# Antibody Fv variants against a Streptosporangiales HTH luxR-type domain-containing protein

Target (residues unprefixed): MRVDDPTRMGLSKREAEVMELIATGHSNGEIAQRLFLSEKTVKNHVNRIYAKLGVESRDTAIGRWLGTTRSDDA

Starting Fv (heavy chain H:, light chain L:, each numbered sequentially): VH: DVQLQESGPGLVKPSQSLSLTCSVTGYSVTGEGALSWIRQFPGNKLEWMGYIVEDGKTYFNPSLKSRFSITRDTSKNQFFLKLNSVTTEDTATYYCTRWGDSGEDGAFWGQGTSVTVSS VL: DIQLTQTTSSLSASLGDRVTISCRASQDISKFLNWYQQKPDGTVKLLIYYASRLQSGVPSRFTASGSGRDYSLAISNLEQEDIATYFCQQYYSRPITFGGGTKLEIK

A model of the two together, with the target as the first chain:
Amino acid sequence: MRVDDPTRMGLSKREAEVMELIATGHSNGEIAQRLFLSEKTVKNHVNRIYAKLGVESRDTAIGRWLGTTRSDDA
Amino acid sequence: DVQLQESGPGLVKPSQSLSLTCSVTGYSVTGEGALSWIRQFPGNKLEWMGYIVEDGKTYFNPSLKSRFSITRDTSKNQFFLKLNSVTTEDTATYYCTRWGDSGEDGAFWGQGTSVTVSS
Amino acid sequence: DIQLTQTTSSLSASLGDRVTISCRASQDISKFLNWYQQKPDGTVKLLIYYASRLQSGVPSRFTASGSGRDYSLAISNLEQEDIATYFCQQYYSRPITFGGGTKLEIK
Repeated sequence: MRVDDPTRMGLSKREAEVMELIATGHSNGEIAQRLFLSEKTVKNHVNRIYAKLGVESRDTAIGRWLGTTRSDDA
Repeated sequence: DVQLQESGPGLVKPSQSLSLTCSVTGYSVTGEGALSWIRQFPGNKLEWMGYIVEDGKTYFNPSLKSRFSITRDTSKNQFFLKLNSVTTEDTATYYCTRWGDSGEDGAFWGQGTSVTVSS
Repeated sequence: DIQLTQTTSSLSASLGDRVTISCRASQDISKFLNWYQQKPDGTVKLLIYYASRLQSGVPSRFTASGSGRDYSLAISNLEQEDIATYFCQQYYSRPITFGGGTKLEIK
């Protein structure tokens, strides 16, 4: 089942925007450019996202994120 | 609640430097997002001049890189434009803006200040 | 640099009309595009961010869509306060660039 709520899994709106860009293959530098943030701030968001998703890596975060929306996309 | 206000001289002579101040309320100049200078020429063309992000890193339009700088003063919550060696082609309305991409943190623009470069 | 083209530089419409304003990018900008309204007094407001997302406080009669290179802003039920110039702006890559603007008049 796909969930279109940008704050799903306890993420803030900004964290969900960062996670969506992670899931579509953007680097932290690219995310920083597109969201008008410093790369340090992006890294901080990424760390908060990992904590909220209960994961420790980018690949696991992507898997967890896509798993909550996979039924609509597969 | 975010407000930006430009201030500075309305008339500058060619070859001098243009300096403008943006006074910001409702948002810290070291906060998340980008603080930008944008100018509008006669005829309505808009040009992005550059921005500064919260960690102090700056990015400039390549056409202005050698003449243009942005600085900020966290104690006064202001950021500044300096444009060196101005010509009549720098005559424009200058806006300071704050850009964010999270809905409620969207873009906010000052009222604009008119600057004429003339002898 | 990414060029944004708004082919219609001005248009006239009547109160209550629907109008559509177009913006074409010189390359794919993947929805990293904003729409601004500039009133005759010079006041600028963000209407739309990320191609289609409505900024808080903007009336729902403003809508927008697009992807790739082609983007549009639609204004329904035109009101007198909609007299303005409308600009698109890309933030896919630096330098940040704007369209030439579309001036809307209510006749």

All structures and binding effects here are computed; nothing has been measured.

## H:E54W + H:D105T + L:Y92W

Note on H:E54W + H:D105T + L:Y92W: predicted binding drops sharply. In the starting design, our template, H:E54 hydrogen-bonds to the target's S38 and T41, H:D105 pairs with R14, and L:Y92 lies against R34. The variant cannot be placed reliably. Losing the acidic side chains is a plausible cause, but the mutations aren't separable.

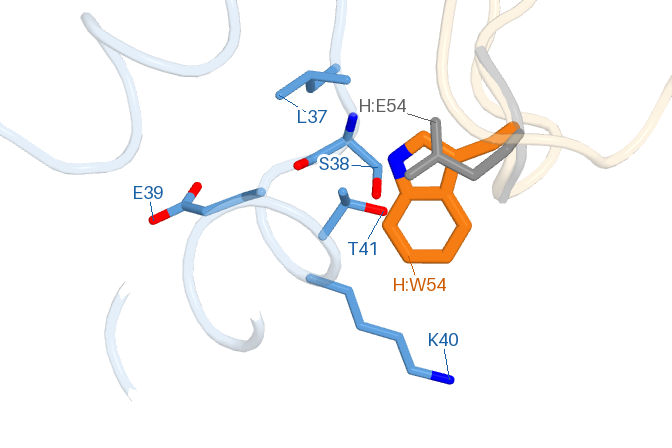
H:E54W overlaid on the template's pose near S38 and T41, with old side chain gray, new orange and target residues blue. Dashes in these pictures mark polar contacts in a single prediction; the text goes by what most predictions agree on, which may be fewer bonds.

## H:E32T + H:V53Y + L:Y91R

H:E32T + H:V53Y + L:Y91R versus the template: a large predicted advantage to the template. H:E32 in CDR-H1 normally salt-bridges R14, H:V53 rests on L37 and S38, and L:Y91 on R34 and F36. No dependable pose emerges. Threonine cannot keep the salt bridge, and the new arginine might repel R34.

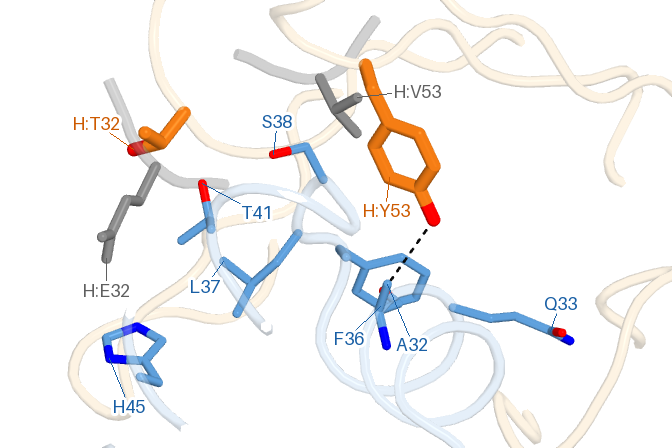
H:V53Y and H:E32T with target L37, S38 and T41.

## H:E54R + L:F32W

The short version for H:E54R + L:F32W: likely worse binding. The tryptophan in CDR-L1 keeps the R34 contact and adds L21. The arginine in CDR-H2, however, makes no lasting contact where glutamate bonded to S38 and T41. H:D55 picks up a hydrogen bond to S38, apparently too little compensation.

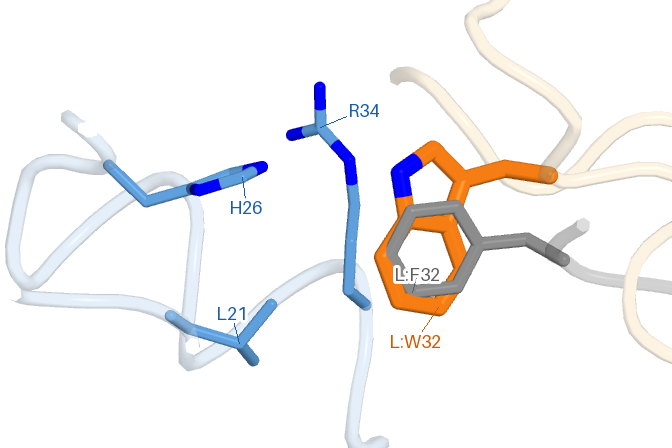
L:F32W with target L21, H26 and R34.

## L:F32I + L:Y91F

Introduce L:F32I + L:Y91F and you get a steep decline in predicted binding. Both original rings press against R34, with L:Y91 also touching F36. Aromatic faces suit arginine's flat guanidinium group, so losing a ring may matter, as may losing the tyrosine hydroxyl. The pose is too uncertain to tell.

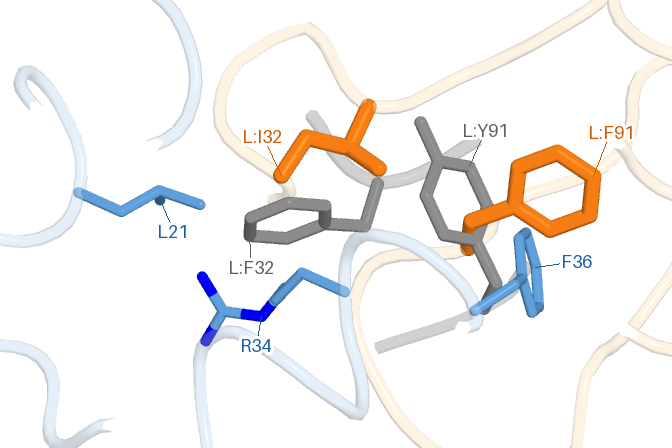
L:Y91F and L:F32I with target L21, R34 and F36.

## L:R53H + L:Y92E

With L:R53H + L:Y92E, modelled association is on par with the template. Glutamate in CDR-L3 trades tyrosine's packing on R34 for a salt bridge while preserving the backbone hydrogen bonds to Q33 and R34, which may explain the tolerance. The histidine merely grazes R2. The template stays.

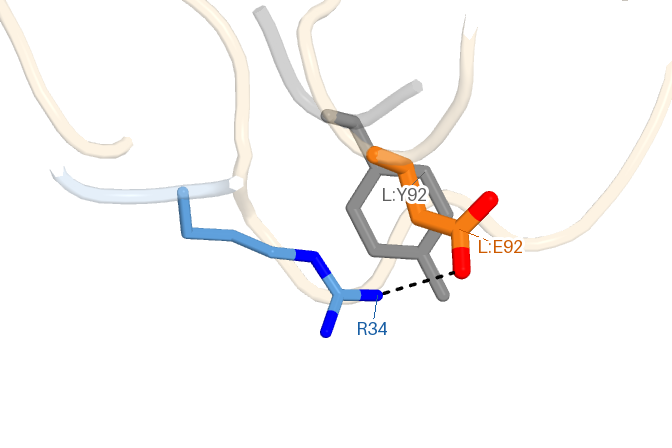
L:Y92E beside target R34.

## H:W99L + H:E104I

Variant H:W99L + H:E104I is predicted to enhance affinity. Both sit in CDR-H3. Leucine retains tryptophan's contact with F36, which L:I96 now joins. H:E104 had no stable partner, whereas isoleucine settles against K13 and R14. Their long aliphatic stems offer greasy surface despite the charged tips, a likely contributor. This becomes the template.

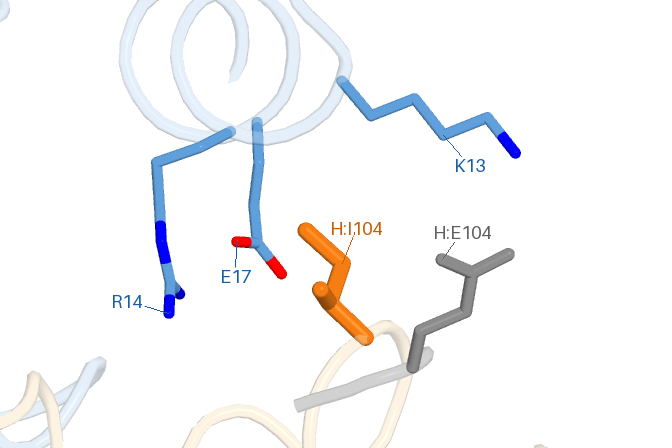
H:E104I with target K13, R14 and E17.

## H:E32I + H:V53S + H:E54L

Note on H:E32I + H:V53S + H:E54L: computed binding falls a long way, leaving no trustworthy pose. In the template, H:E32 bonds to R14 and H45, and H:E54 to S38 and T41. Hydrocarbon side chains can do neither job, while serine offers L37 less nonpolar surface than valine.

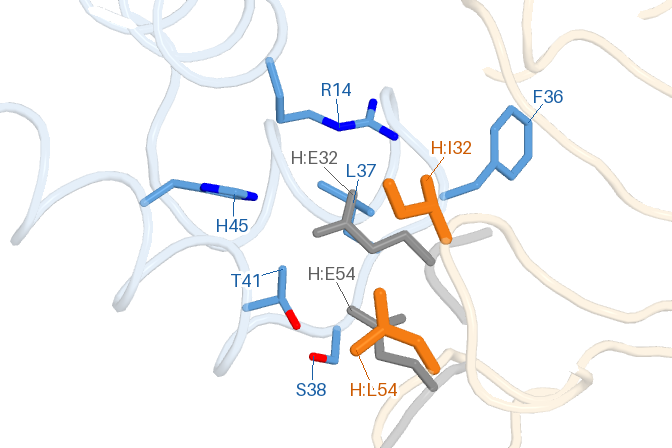
H:E54L and H:E32I overlaid on the template's pose near R14, S38, T41 and H45.

## H:E32F + H:D55N + H:D105R

H:E32F + H:D55N + H:D105R against the template: the predicted advantage goes to the template. Phenylalanine touches L37, T41 and H45, and asparagine still meets S38. But neither H:E32 nor H:D105 remains to pair with R14, and the new arginine finds no partner. Packing seems a poor substitute for that charge pairing.

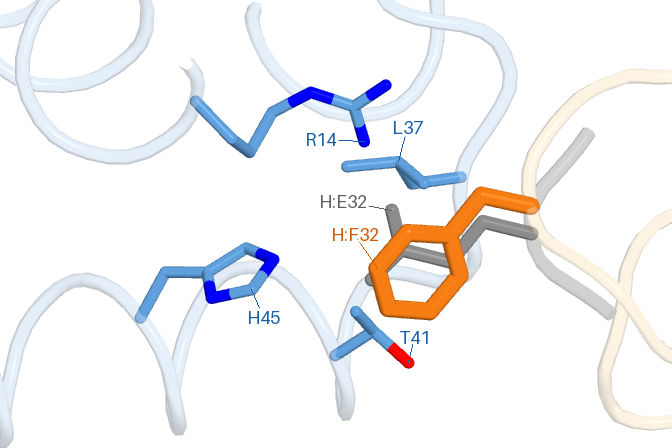
H:E32F with target R14, L37, T41 and H45.

## H:I104E + L:Y91G + L:I96Y

In short, H:I104E + L:Y91G + L:I96Y likely leaves binding unchanged. Glutamate only brushes K13, and glycine gives up most of the packing on R34 and F36. The new L:Y96 keeps the F36 contact and hydrogen-bonds to Q33's backbone, perhaps offsetting those losses. The template is retained.

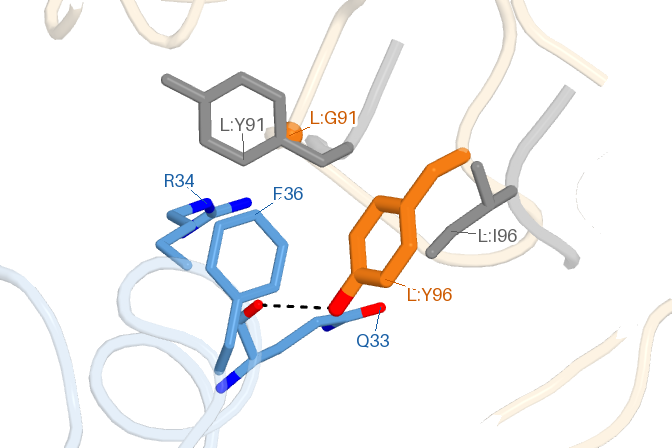
L:Y91G and L:I96Y with target Q33, R34 and F36.

## H:G33R + H:G103W

Introduce H:G33R + H:G103W and predicted binding improves. H:G33 offered a backbone hydrogen bond to F36; arginine instead salt-bridges E17 and bonds to L35's backbone, despite lying near the positive R14. Tryptophan gives a previously idle CDR-H3 position a broad surface against P6 and K13. Either could drive the gain, and both enter the template.

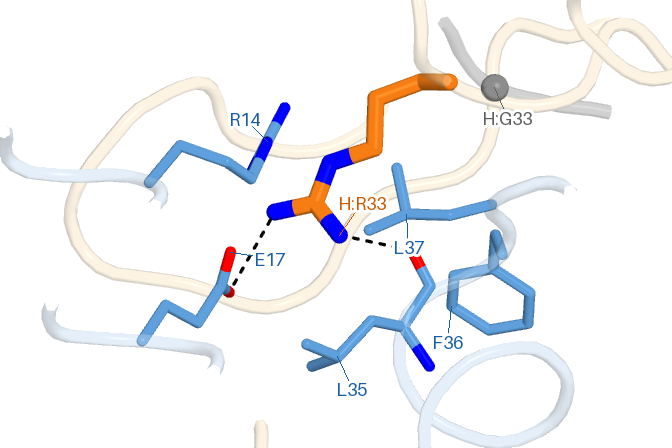
H:G33R with target R14, E17, L35 and F36.

## H:V53F + L:Y91F

For H:V53F + L:Y91F, computed association is disfavored relative to the template. H:F53 adds F36 to valine's contacts with L37 and S38, and L:F91 still meets R34 and F36. H:R33 stops packing against R14, but other contacts appear, so the cause is unclear.

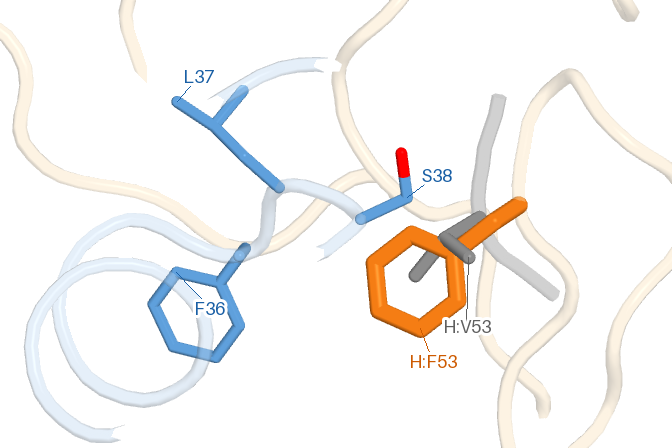
H:V53F with target F36, L37 and S38.

## H:E32M + H:S102T + L:I96V

Variant H:E32M + H:S102T + L:I96V is predicted to lower affinity greatly. Methionine touches L37, T41 and H45 but forfeits glutamate's bonds to R14 and H45. Next door, H:R33 loses its hold on E17 and L35, suggesting a wider disturbance of CDR-H1. The shorter valine hardly reaches F36, and threonine adds only glancing contacts.

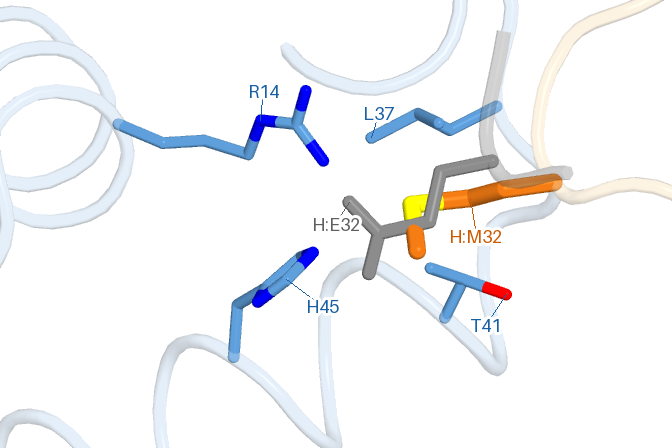
H:E32M with target R14, L37, T41 and H45.

## H:D101P + L:Y50H + L:R53Y

Note on H:D101P + L:Y50H + L:R53Y: predicted binding goes up. H:D101 sat near the target's E17, acid against acid. Proline makes no steady contact, but removes that likely repulsion and may stiffen CDR-H3. In CDR-L2, position 50 stays off the target and L:Y53 just skims R2. All three are carried forward.

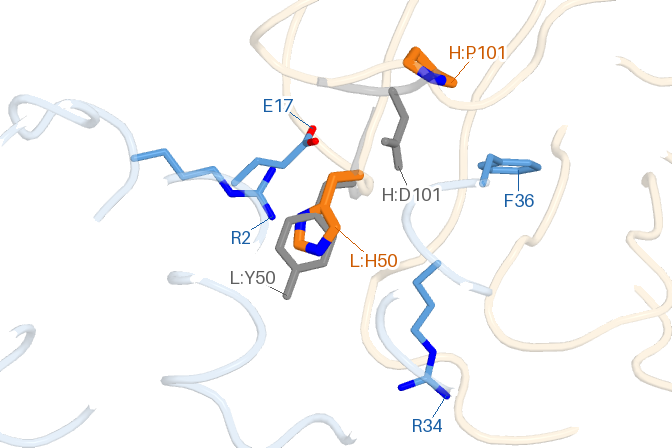
H:D101P and L:Y50H with target R2, E17, R34 and F36.

## H:V53F + H:E54D

H:V53F + H:E54D versus the template: a predicted tie. Phenylalanine again reaches F36, while aspartate keeps the T41 hydrogen bond and adds S38. The shorter acid seems adequate, but the extra contacts bring no net gain, and neither mutation is kept.

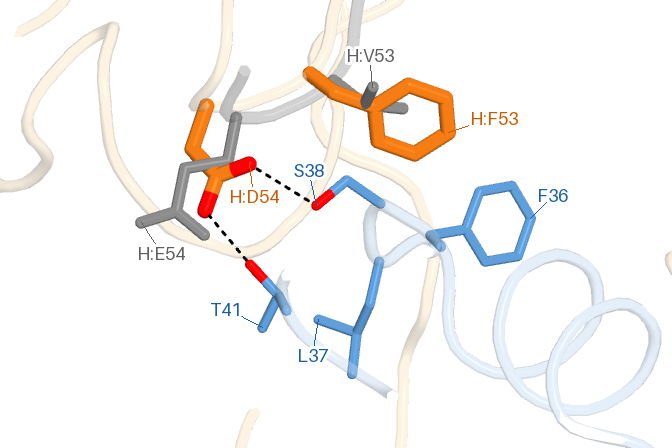
H:V53F and H:E54D with target F36, L37, S38 and T41.

## H:R33A + L:Y53R

The short version for H:R33A + L:Y53R: binding is likely weaker. Alanine cannot bond to E17 or L35 as arginine did, and H:W103 loses its contacts with A16 and E17. Since L:Y53 was only skimming R2, the heavy-chain mutation is the likelier cause.

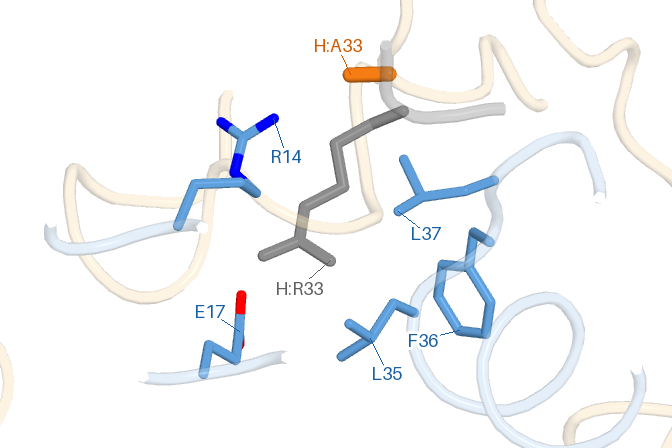
H:R33A with target R14, E17, L35 and F36.

## H:E54D + L:S93R

Introduce H:E54D + L:S93R and predicted binding does not shift. Aspartate again bonds to S38 and T41. Serine scarcely touched Q33, and its replacement puts a positive charge near R34, with no evident net cost. The template stands.

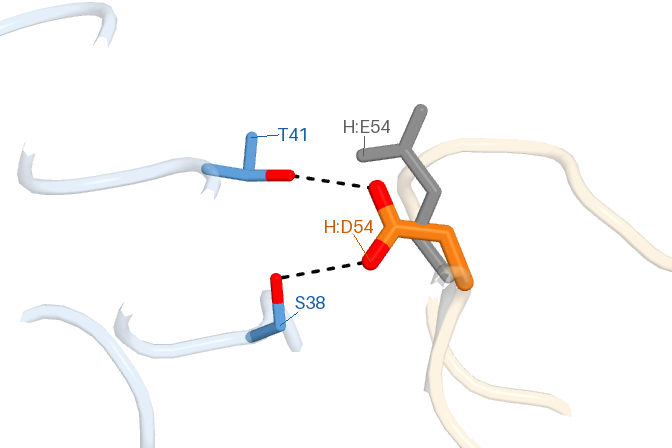
H:E54D with target S38 and T41.

## H:E54D + H:I104E

With H:E54D + H:I104E, modelled association is less favorable than the template's. Aspartate bonds as before. H:E104 keeps isoleucine's K13 contact but not E17, and H:W103 slips off A16. Because H:E54D appeared in two ties, suspicion falls on an acid near E17. H:I104E was tolerated earlier, though with different companions and before H:W103 arrived.

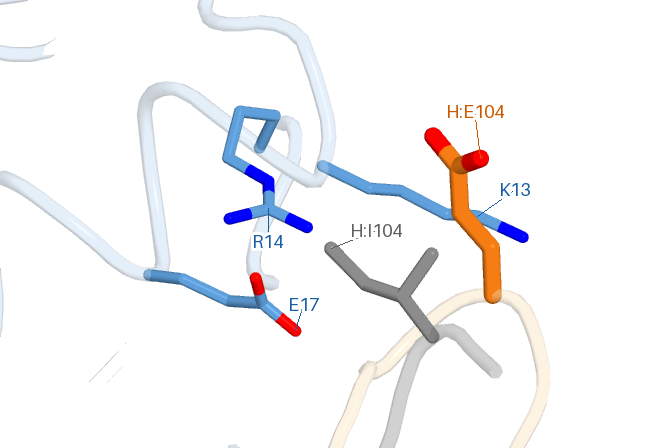
H:I104E with target K13, R14 and E17.

## What this target wants

The best design carries H:G33R + H:W99L + H:D101P + H:G103W + H:E104I + L:Y50H + L:R53Y. It is predicted to bind far better than the start, with moderate confidence in the interface.

Final sequence: VH: DVQLQESGPGLVKPSQSLSLTCSVTGYSVTGERALSWIRQFPGNKLEWMGYIVEDGKTYFNPSLKSRFSITRDTSKNQFFLKLNSVTTEDTATYYCTRLGPSWIDGAFWGQGTSVTVSS VL: DIQLTQTTSSLSASLGDRVTISCRASQDISKFLNWYQQKPDGTVKLLIYHASYLQSGVPSRFTASGSGRDYSLAISNLEQEDIATYFCQQYYSRPITFGGGTKLEIK

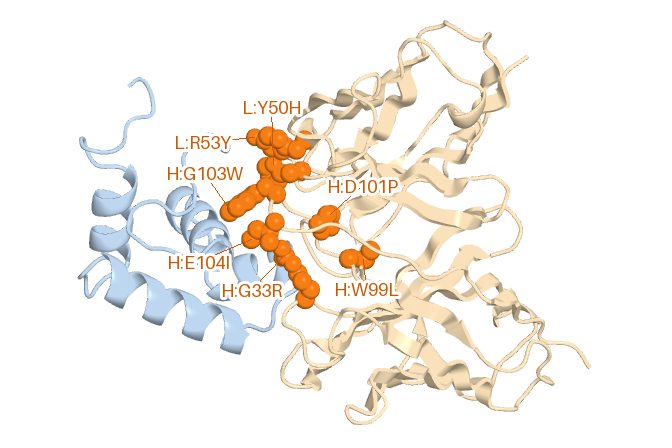
The final complex, target pale blue and binder pale orange, with mutated side chains as orange spheres.

The predictions favor glutamate at H:32 for the target's R14 and H45, arginine at H:33 for E17 and L35's backbone, and either acid at H:54 for T41. In CDR-H3, they favor tryptophan at H:103 and isoleucine at H:104, covering the helix around K13 and E17.

The target's F36 is surrounded by H:A34, H:Y51, H:L99, L:Y91 and L:I96, so nonpolar surface suits that site. R34 is met by the rings of L:F32, L:Y91 and L:Y92, though glutamate is tolerated at L:92.

The models argue against removing the acids at H:32 or H:54, shrinking H:R33, or placing acids near E17 at H:101 or H:104. L:Y91F also appears only in variants predicted to bind worse. Every mutation was tried in combination, so these preferences remain inferences.